# A helical minibinder against an acidic face of YhbY

How can a binder cover a surface where charged side chains stand beside very small nonpolar ones? Carboxylates are costly to strip of water unless they receive polar partners, while alanines offer little to grip. The ribosome assembly RNA-binding protein YhbY poses this problem along one helix and a neighboring loop.

Target sequence: MSLSQAQKKAFRSIGHHLDPVVTVSENGLSEGVIAELNRALSDHELVKVKLALPERDDRTAMLEELVAASGGELVQKIGKVALLYRHNPKGNPKLSNIKRFEEHHGRR

Starting binder: DPERFSAEERRELRRAHRRELARALYIIFQAFLEEYLRAGGDPRAYRRLFWLILRIVLGAFDAAAQ

In silico complex, binder last:
Amino acid sequence: MSLSQAQKKAFRSIGHHLDPVVTVSENGLSEGVIAELNRALSDHELVKVKLALPERDDRTAMLEELVAASGGELVQKIGKVALLYRHNPKGNPKLSNIKRFEEHHGRR
Amino acid sequence: DPERFSAEERRELRRAHRRELARALYIIFQAFLEEYLRAGGDPRAYRRLFWLILRIVLGAFDAAAQ
Repeated sequence: MSLSQAQKKAFRSIGHHLDPVVTVSENGLSEGVIAELNRALSDHELVKVKLALPERDDRTAMLEELVAASGGELVQKIGKVALLYRHNPKGNPKLSNIKRFEEHHGRR
Repeated sequence: DPERFSAEERRELRRAHRRELARALYIIFQAFLEEYLRAGGDPRAYRRLFWLILRIVLGAFDAAAQ
């Protein structure tokens, strides 16, 4: 259910190269932002979000809301960006940032 | 080592409970959002209240955890 520390380490390496799929600002989490985040998690499983809020406490609280709203897991937060993960067993592997990264970088 | 498995299972369960608590709070606040807005409430104030409640409750949960 929860990610192991080894999984988090691997996902952080993959996530380093990702562009944010969603930016959340002072206008907060609209239904549209939440829907886009859920779609991105369903398709890509590992996604990066940007928290365009100037105050650290606000970014922390918004991130807790994002996690609660999406049902995802926090992999990493650094400054104004965070990596979220949500497994989708019914997803298309060609869209998954986990499966696509493994395929392209050949772990043979 | 059965006791080592039990310790990791307890940590995993505690993390799962924390996520469930946060999600339950989110669902509760979303359930009352329409009524709050209909009563003339400020959506920014509502979000700030939710963030405050999240911090207090999750903080208390974390403090109670070993």

The binder has 66 residues and presents two helices. On the first, Tyr26 lies against target Glu65, Ala68 and Ala69. On the second, Trp51 covers target Asp58, Ala61 and Met62. Each trial edits the parent, meaning the best binder so far. All structures and binding outcomes here come from computation, not measurement.

## Trial 1: p.Glu12Arg, p.Arg23Ile, p.Arg44Leu

The predicted effect of these edits is greatly reduced target engagement. In the parent's first helix, Glu12 rests on target Ser2, and Arg23 hydrogen-bonds to the backbone of target Ala68 and Ala69. Arg44, in the second, grazes target Glu26. An isoleucine side chain cannot donate hydrogen bonds, which may matter, but the variant has no reliable placement to inspect.

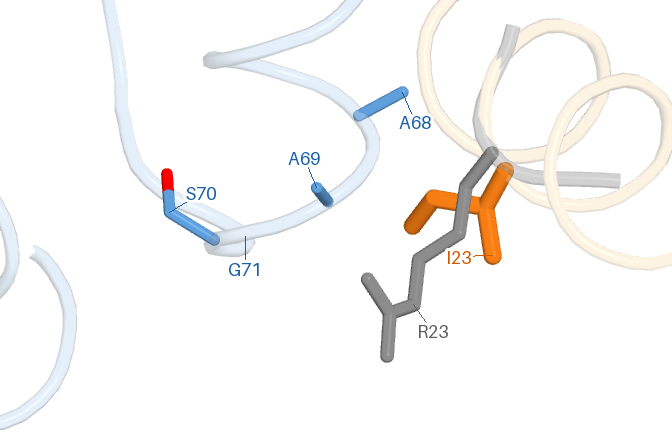
The p.Arg23Ile edit, with the old side chain gray, the new one orange, and target Ala68, Ala69, Ser70 and Gly71 blue. Each close-up shows one of several predicted models, with close polar atoms joined by dashes; the text counts only contacts that most of the models share.

## Trial 2: p.Arg19Thr, p.Ala22Phe, p.Phe50His

The computed change in binding is a large decrease. The parent's Arg19 hydrogen-bonds to target Ser2, its Ala22 just reaches target Ala68, and its Phe50 leans on target Glu65. Shorter reach at 19, crowding at 22 or a more polar ring at 50 could each explain why no dependable complex emerges.

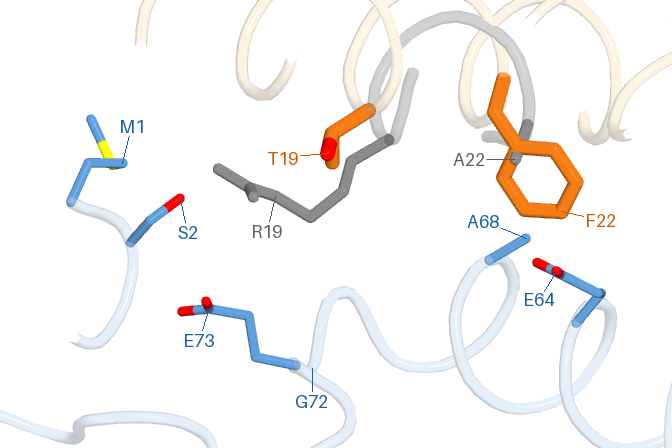
The p.Arg19Thr and p.Ala22Phe edits, overlaid on the parent's pose near target Ser2 and Ala68.

## Trial 3: p.Arg18Phe, p.Arg44Phe, p.Leu58Ile

After these edits, predicted affinity is far lower. Target Glu64 has a salt bridge to the parent's Arg18 and a nonpolar neighbor in its Leu58. Both change, and the binder gives up two positive charges near an acidic surface. That is a plausible cost, although the new geometry is uncertain.

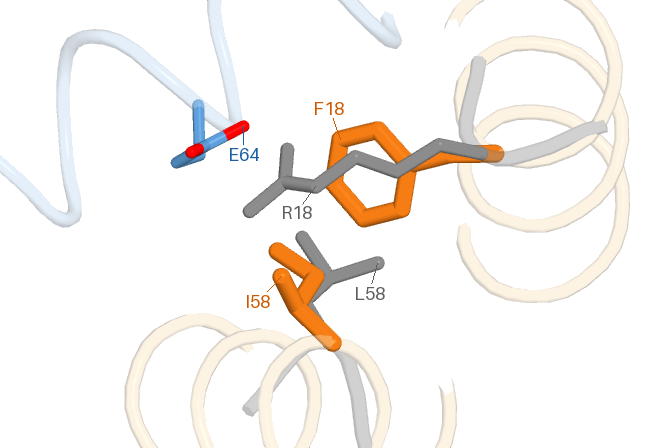
The p.Leu58Ile and p.Arg18Phe edits, overlaid on the parent's pose beside target Glu64.

## Trial 4: p.Arg19Lys

With p.Arg19Lys included, the binder is expected to track the parent closely. Arg19 hydrogen-bonds to target Ser2, whereas lysine reaches the backbone of target Gly71 and Gly72. Binder Trp51 gains contact with target Leu53, and binder Glu12 leaves Ser2. One flexible, positive donor apparently serves about as well as another, and the edit is not kept.

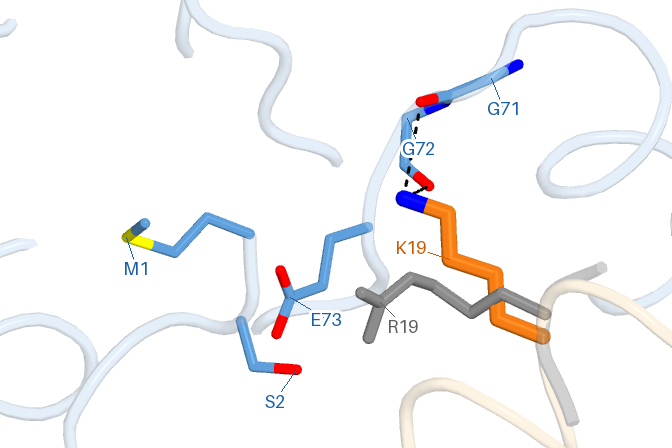
The p.Arg19Lys edit near target Ser2, Gly71 and Gly72.

## Trial 5: p.Arg15Leu, p.Arg23Lys, p.Tyr26Leu

These first-helix edits sharply reduce modelled engagement. The parent's Arg15 has no steady partner, but Arg23 bonds to the target backbone and Tyr26 spans target Glu65, Ala68 and Ala69. Leucine may cover that shallow patch less well than a flat ring. The variant cannot be placed reliably, and no single edit can be blamed.

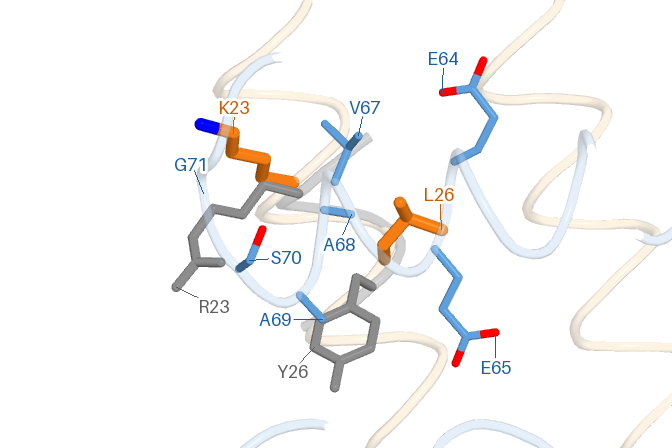
The p.Tyr26Leu and p.Arg23Lys edits, overlaid on the parent's pose by target Glu65, Ala68 and Ala69.

## Trial 6: p.Ala22Gly, p.Arg47Leu, p.Arg48Met

Predicted binding shows a steep decrease. The parent's Arg47 hydrogen-bonds to the backbone of target Glu26 and touches Gly28 in the same loop, while its Arg48 pairs with target Asp58. Nonpolar replacements cannot make those bonds, and glycine may loosen the first helix. No clear binding mode remains, so the starting design stays the parent.

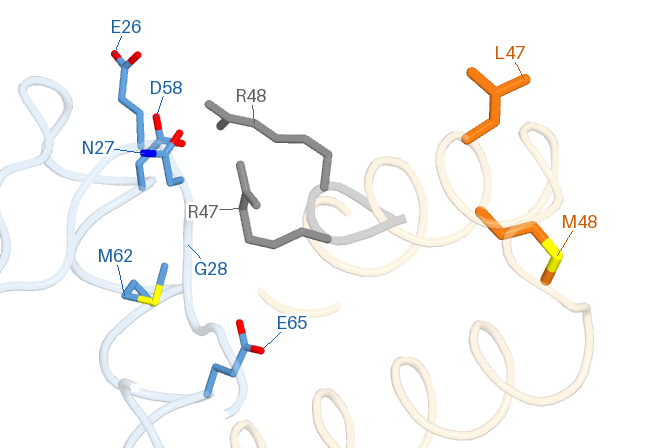
The p.Arg47Leu and p.Arg48Met edits, overlaid on the parent's pose near target Glu26, Gly28 and Asp58.

## Trial 7: p.Arg15Asp, p.Leu33Arg, p.Trp51Ala

After these edits, predicted affinity is higher, and all three carry forward. Trp51 covers target Asp58, Ala61 and Met62 and hydrogen-bonds to Glu65; alanine retains only Ala61. Binder positions 15 and 33, previously without steady partners, now brush target Ser2 and Asn27, respectively.

The binder also shifts. Its Ala22 settles on target Ala68, its Arg47 meets target Ala61, and its Arg44 forms a salt bridge with target Asp58. Binder Glu12 and Arg19 release target Ser2, and Arg18 loses its bridge to target Glu64. Removing the bulky indole may let the helices reseat, although that edit is not tested alone.

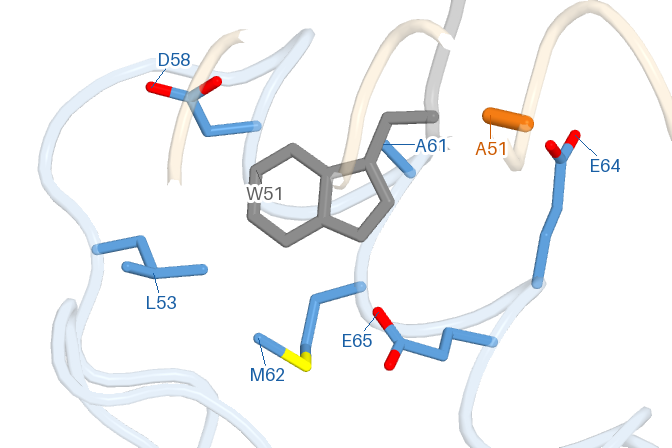
The p.Trp51Ala edit facing target Asp58, Ala61, Met62 and Glu65.

## Trial 8: p.Arg33Leu

With leucine restored at 33, the binder is expected to fall far short of the parent. Arg33 only skims target Asn27, yet without it no convincing complex forms. This single edit shows that the arginine matters, but so slight a contact does not explain why. Longer-range attraction to the acidic site is one possibility.

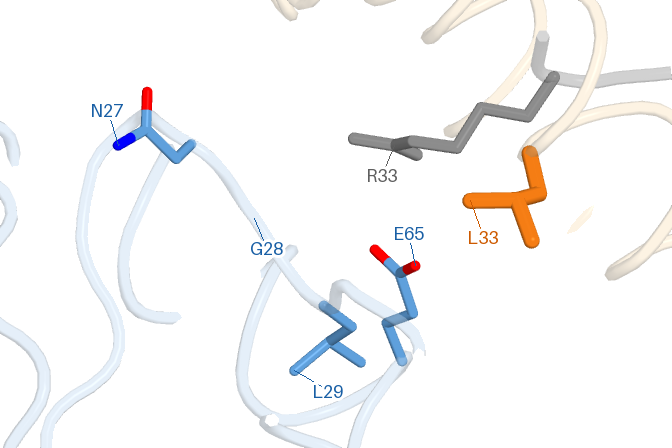
The p.Arg33Leu edit, overlaid on the parent's pose near target Asn27, Gly28, Leu29 and Glu65.

## Trial 9: p.Arg23Phe

The predicted effect of p.Arg23Phe is improved engagement, and the edit is kept. Arginine's hydrogen bond to the backbone of target Ala69 gives way to a ring resting against the same residue. Nonpolar contact may repay the loss of a bond for which water competes.

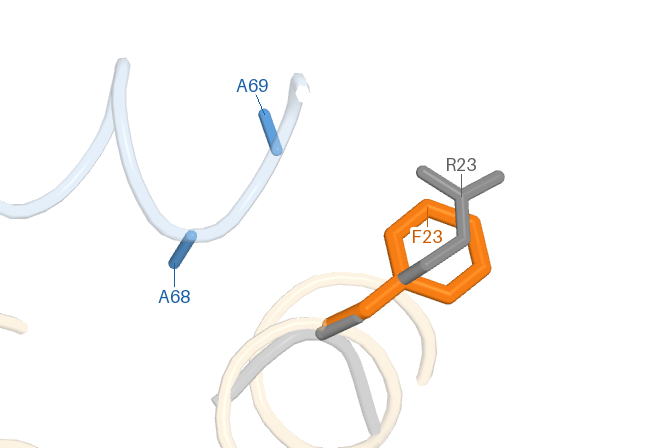
The p.Arg23Phe edit beside target Ala68 and Ala69.

## Trial 10: p.Tyr46Arg, p.Arg48Trp, p.Phe50Leu

The computed binding change for these second-helix edits is a large decrease. In the parent, Tyr46 has no steady contact, Arg48 grazes target Asp58, and Phe50 lies across target Glu65 and Ala68. Lost aromatic coverage or added bulk at 48 could be responsible, but the variant's position is too uncertain to tell.

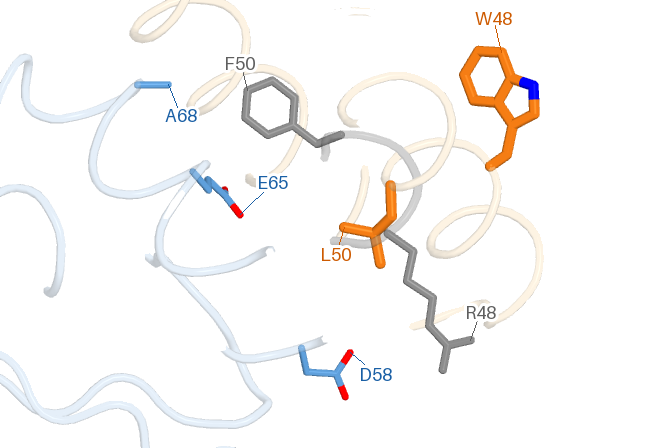
The p.Arg48Trp and p.Phe50Leu edits, overlaid on the parent's pose by target Asp58, Glu65 and Ala68.

## Trial 11: p.Pro43Gln, p.Arg47Thr

After this pair, modelled affinity is higher, and both edits join the parent. Gln43 reaches target Asn27 and Gly28, where proline makes no lasting contact. Thr47 gives up arginine's bond to the backbone of target Glu26 but stays against target Ala61 and Met62. Contact with the loop seems to pass to position 43, letting a compact residue suffice at 47.

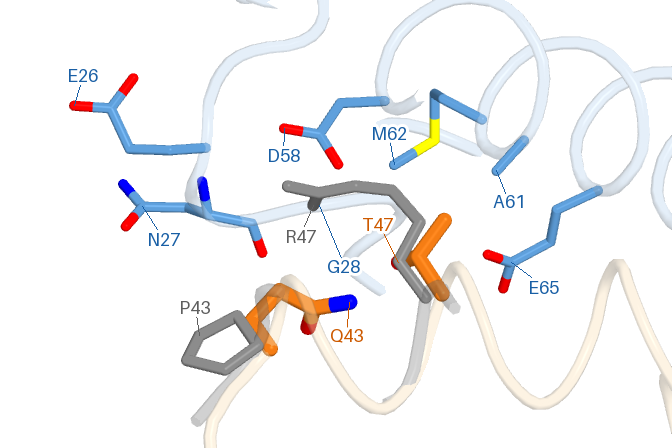
The p.Arg47Thr and p.Pro43Gln edits near target Glu26, Asn27, Gly28, Ala61 and Met62.

## Trial 12: p.Phe23Arg, p.Leu52Ala, p.Ile56Phe

Carrying these edits, the binder is predicted to underperform the parent. Phe23's contact with target Ala69 becomes a glancing approach to Ala68 and Ala69, although binder Arg33 gains a hydrogen bond to the backbone of target Asn27. Binder positions 52 and 56 have no steady target contact before or after, so any cost there may lie in the binder's own packing.

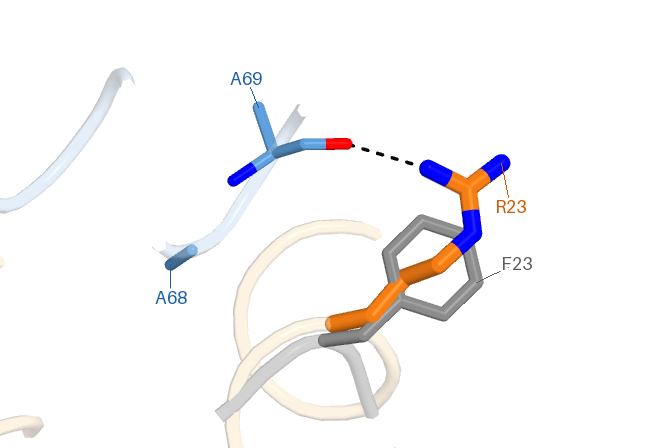
The p.Phe23Arg edit beside target Ala68 and Ala69.

## Trial 13: p.Phe23Arg, p.Ala31Arg, p.Asp42Thr

These edits improve predicted engagement, and all are retained. Arg23 again trades the ring's contact for a light touch on target Ala68 and Ala69, while binder Thr47 gains a hydrogen bond to target Glu65. Neither position 31, in the first helix, nor 42, in the binder's loop, holds the target before or after. Each edit makes the binder more positive, which may suit this acidic face, but their separate contributions are unknown.

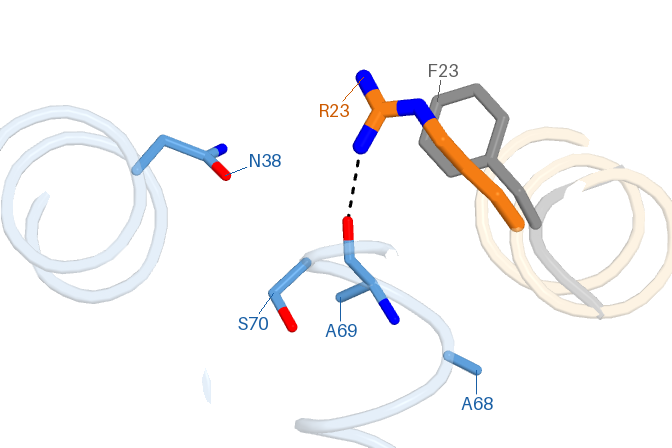
The p.Phe23Arg edit near target Asn38, Ala68, Ala69 and Ser70.

## Trial 14: p.Ala22Phe, p.Arg44Tyr, p.Leu54Met

Computed binding undergoes a large decrease. The parent's Ala22 sits against target Ala68, its Arg44 bridges to target Asp58, and its Leu54 covers target Glu64 and Ala68. Tyrosine cannot supply the ion pair, and phenylalanine may crowd a close approach. Both remain inferences, since the variant finds no well-defined seat.

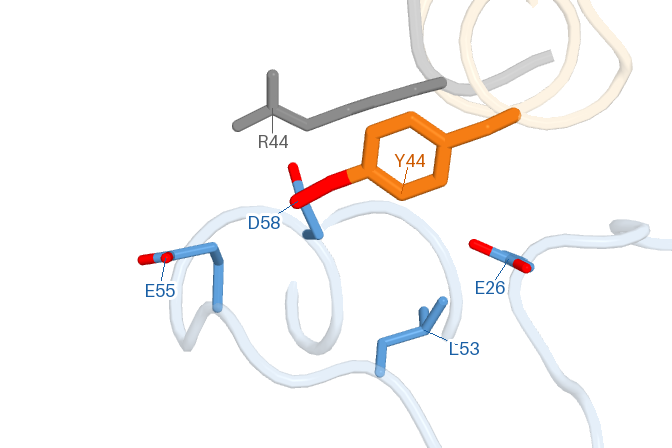
The p.Arg44Tyr edit near target Glu26, Leu53, Glu55 and Asp58.

## Trial 15: p.Ala22Lys, p.Tyr46Trp, p.Leu54Tyr

After these edits, predicted affinity is much lower. Lys22 still meets target Ala68, Tyr54 still meets target Glu64 and Ala68, and Trp46 loses only tyrosine's faint contact with target Glu65. The contacts do not explain so large a drop, though bigger side chains may fit the same partners less comfortably.

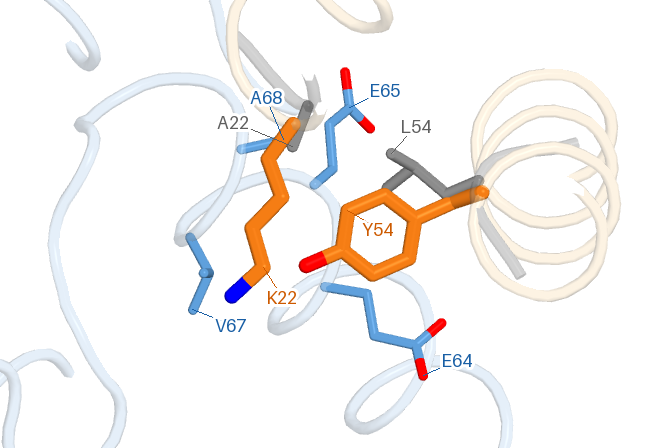
The p.Leu54Tyr and p.Ala22Lys edits around target Glu64 and Ala68.

## Trial 16: p.Arg23Lys

With p.Arg23Lys in place, the binder is expected to roughly match the parent. Both side chains only brush target Ala68 and Ala69, and both are positive, so the guanidinium group seems to offer nothing special in this pose. The parent keeps arginine.

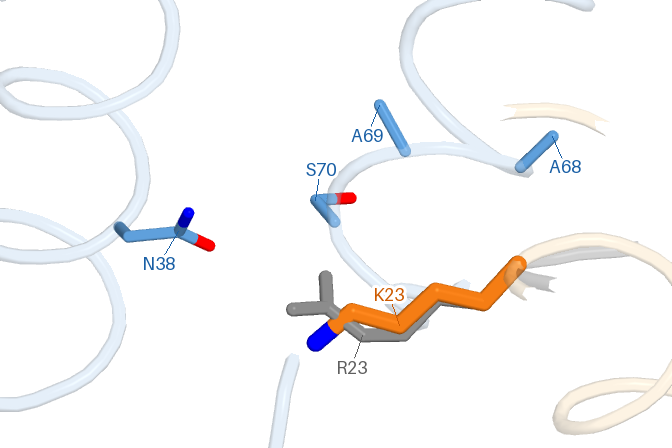
The p.Arg23Lys edit near target Asn38, Ala68, Ala69 and Ser70.

## Trial 17: p.Arg44His, p.Phe50Met, p.Leu54Ile

The modelled effect of this set is greatly reduced engagement. Mostly neutral histidine is unlikely to replace Arg44's salt bridge to target Asp58. Methionine and isoleucine stay nonpolar but reshape the surface that Phe50 and Leu54 present to target Glu64, Glu65 and Ala68. No trustworthy arrangement emerges to separate these effects.

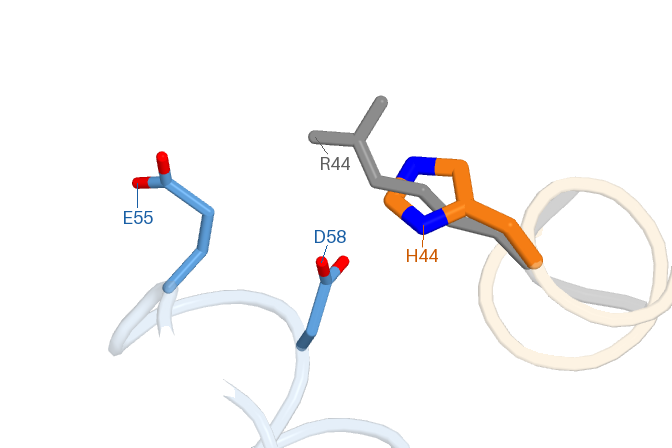
The p.Arg44His edit beside target Glu55 and Asp58.

## Trial 18: p.Asp15Leu, p.Arg44Gly, p.Arg55Glu

The predicted change in binding is a decrease. Gly44 and Glu55 on the binder lose the arginines' salt bridges to target Asp58 and Glu64, respectively. Position 15 still grazes target Ser2, and binder Glu12 gains contact with target Met1. The lost charge pairing is a likely cause, and the parent stands.

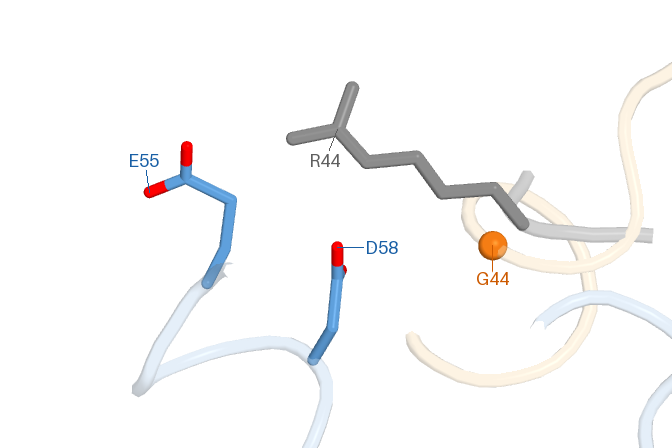
The p.Arg44Gly edit beside target Glu55 and Asp58.

## The resulting design

The best design comes from trial 13 and is predicted to bind far better than the start, with a confidently modelled interface. It carries p.Arg15Asp, p.Ala31Arg, p.Leu33Arg, p.Asp42Thr, p.Pro43Gln, p.Arg47Thr and p.Trp51Ala.

Final sequence: DPERFSAEERRELRDAHRRELARALYIIFQRFREEYLRAGGTQRAYTRLFALILRIVLGAFDAAAQ

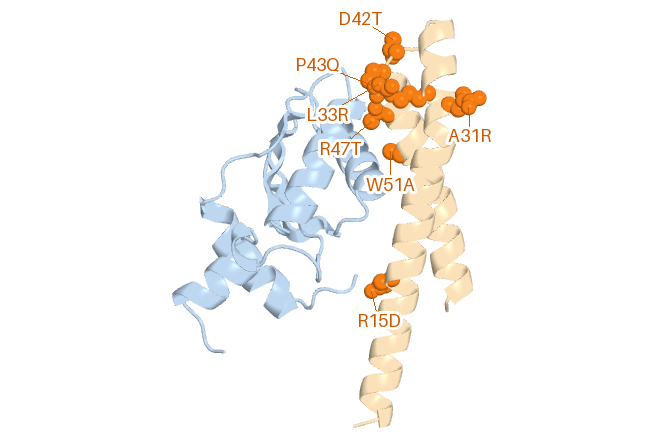
The whole final complex, with the target pale blue, the binder pale orange, and side chains that differ from the start as orange spheres.

## What this target wants

The predictions favor a close-fitting, largely nonpolar center. Small binder residues, Ala22 and Ala51, face target Ala68 and Ala61. The binder's aromatic Tyr26 and Phe50 cover target Glu65 and Ala68, and its Leu54 lies across target Glu64 and Ala68. Compact Thr47 touches target Ala61 and Met62 while hydrogen-bonding to Glu65.

Around that center, they favor positive and polar side chains: binder Arg44 and Arg48 for target Asp58, Arg55 for target Glu64, and Gln43 for the target's Asn27 loop. Binder Arg33 matters more than its contacts suggest, while position 23 accepts phenylalanine, arginine or lysine, with phenylalanine ahead of arginine in the one isolated comparison.

The predictions disfavor leucine at 33. On the weaker evidence of grouped edits, they also argue against enlarging position 22, reshaping Leu54, replacing Tyr26 or Phe50, and removing the second helix's arginines that pair with the target's carboxylates.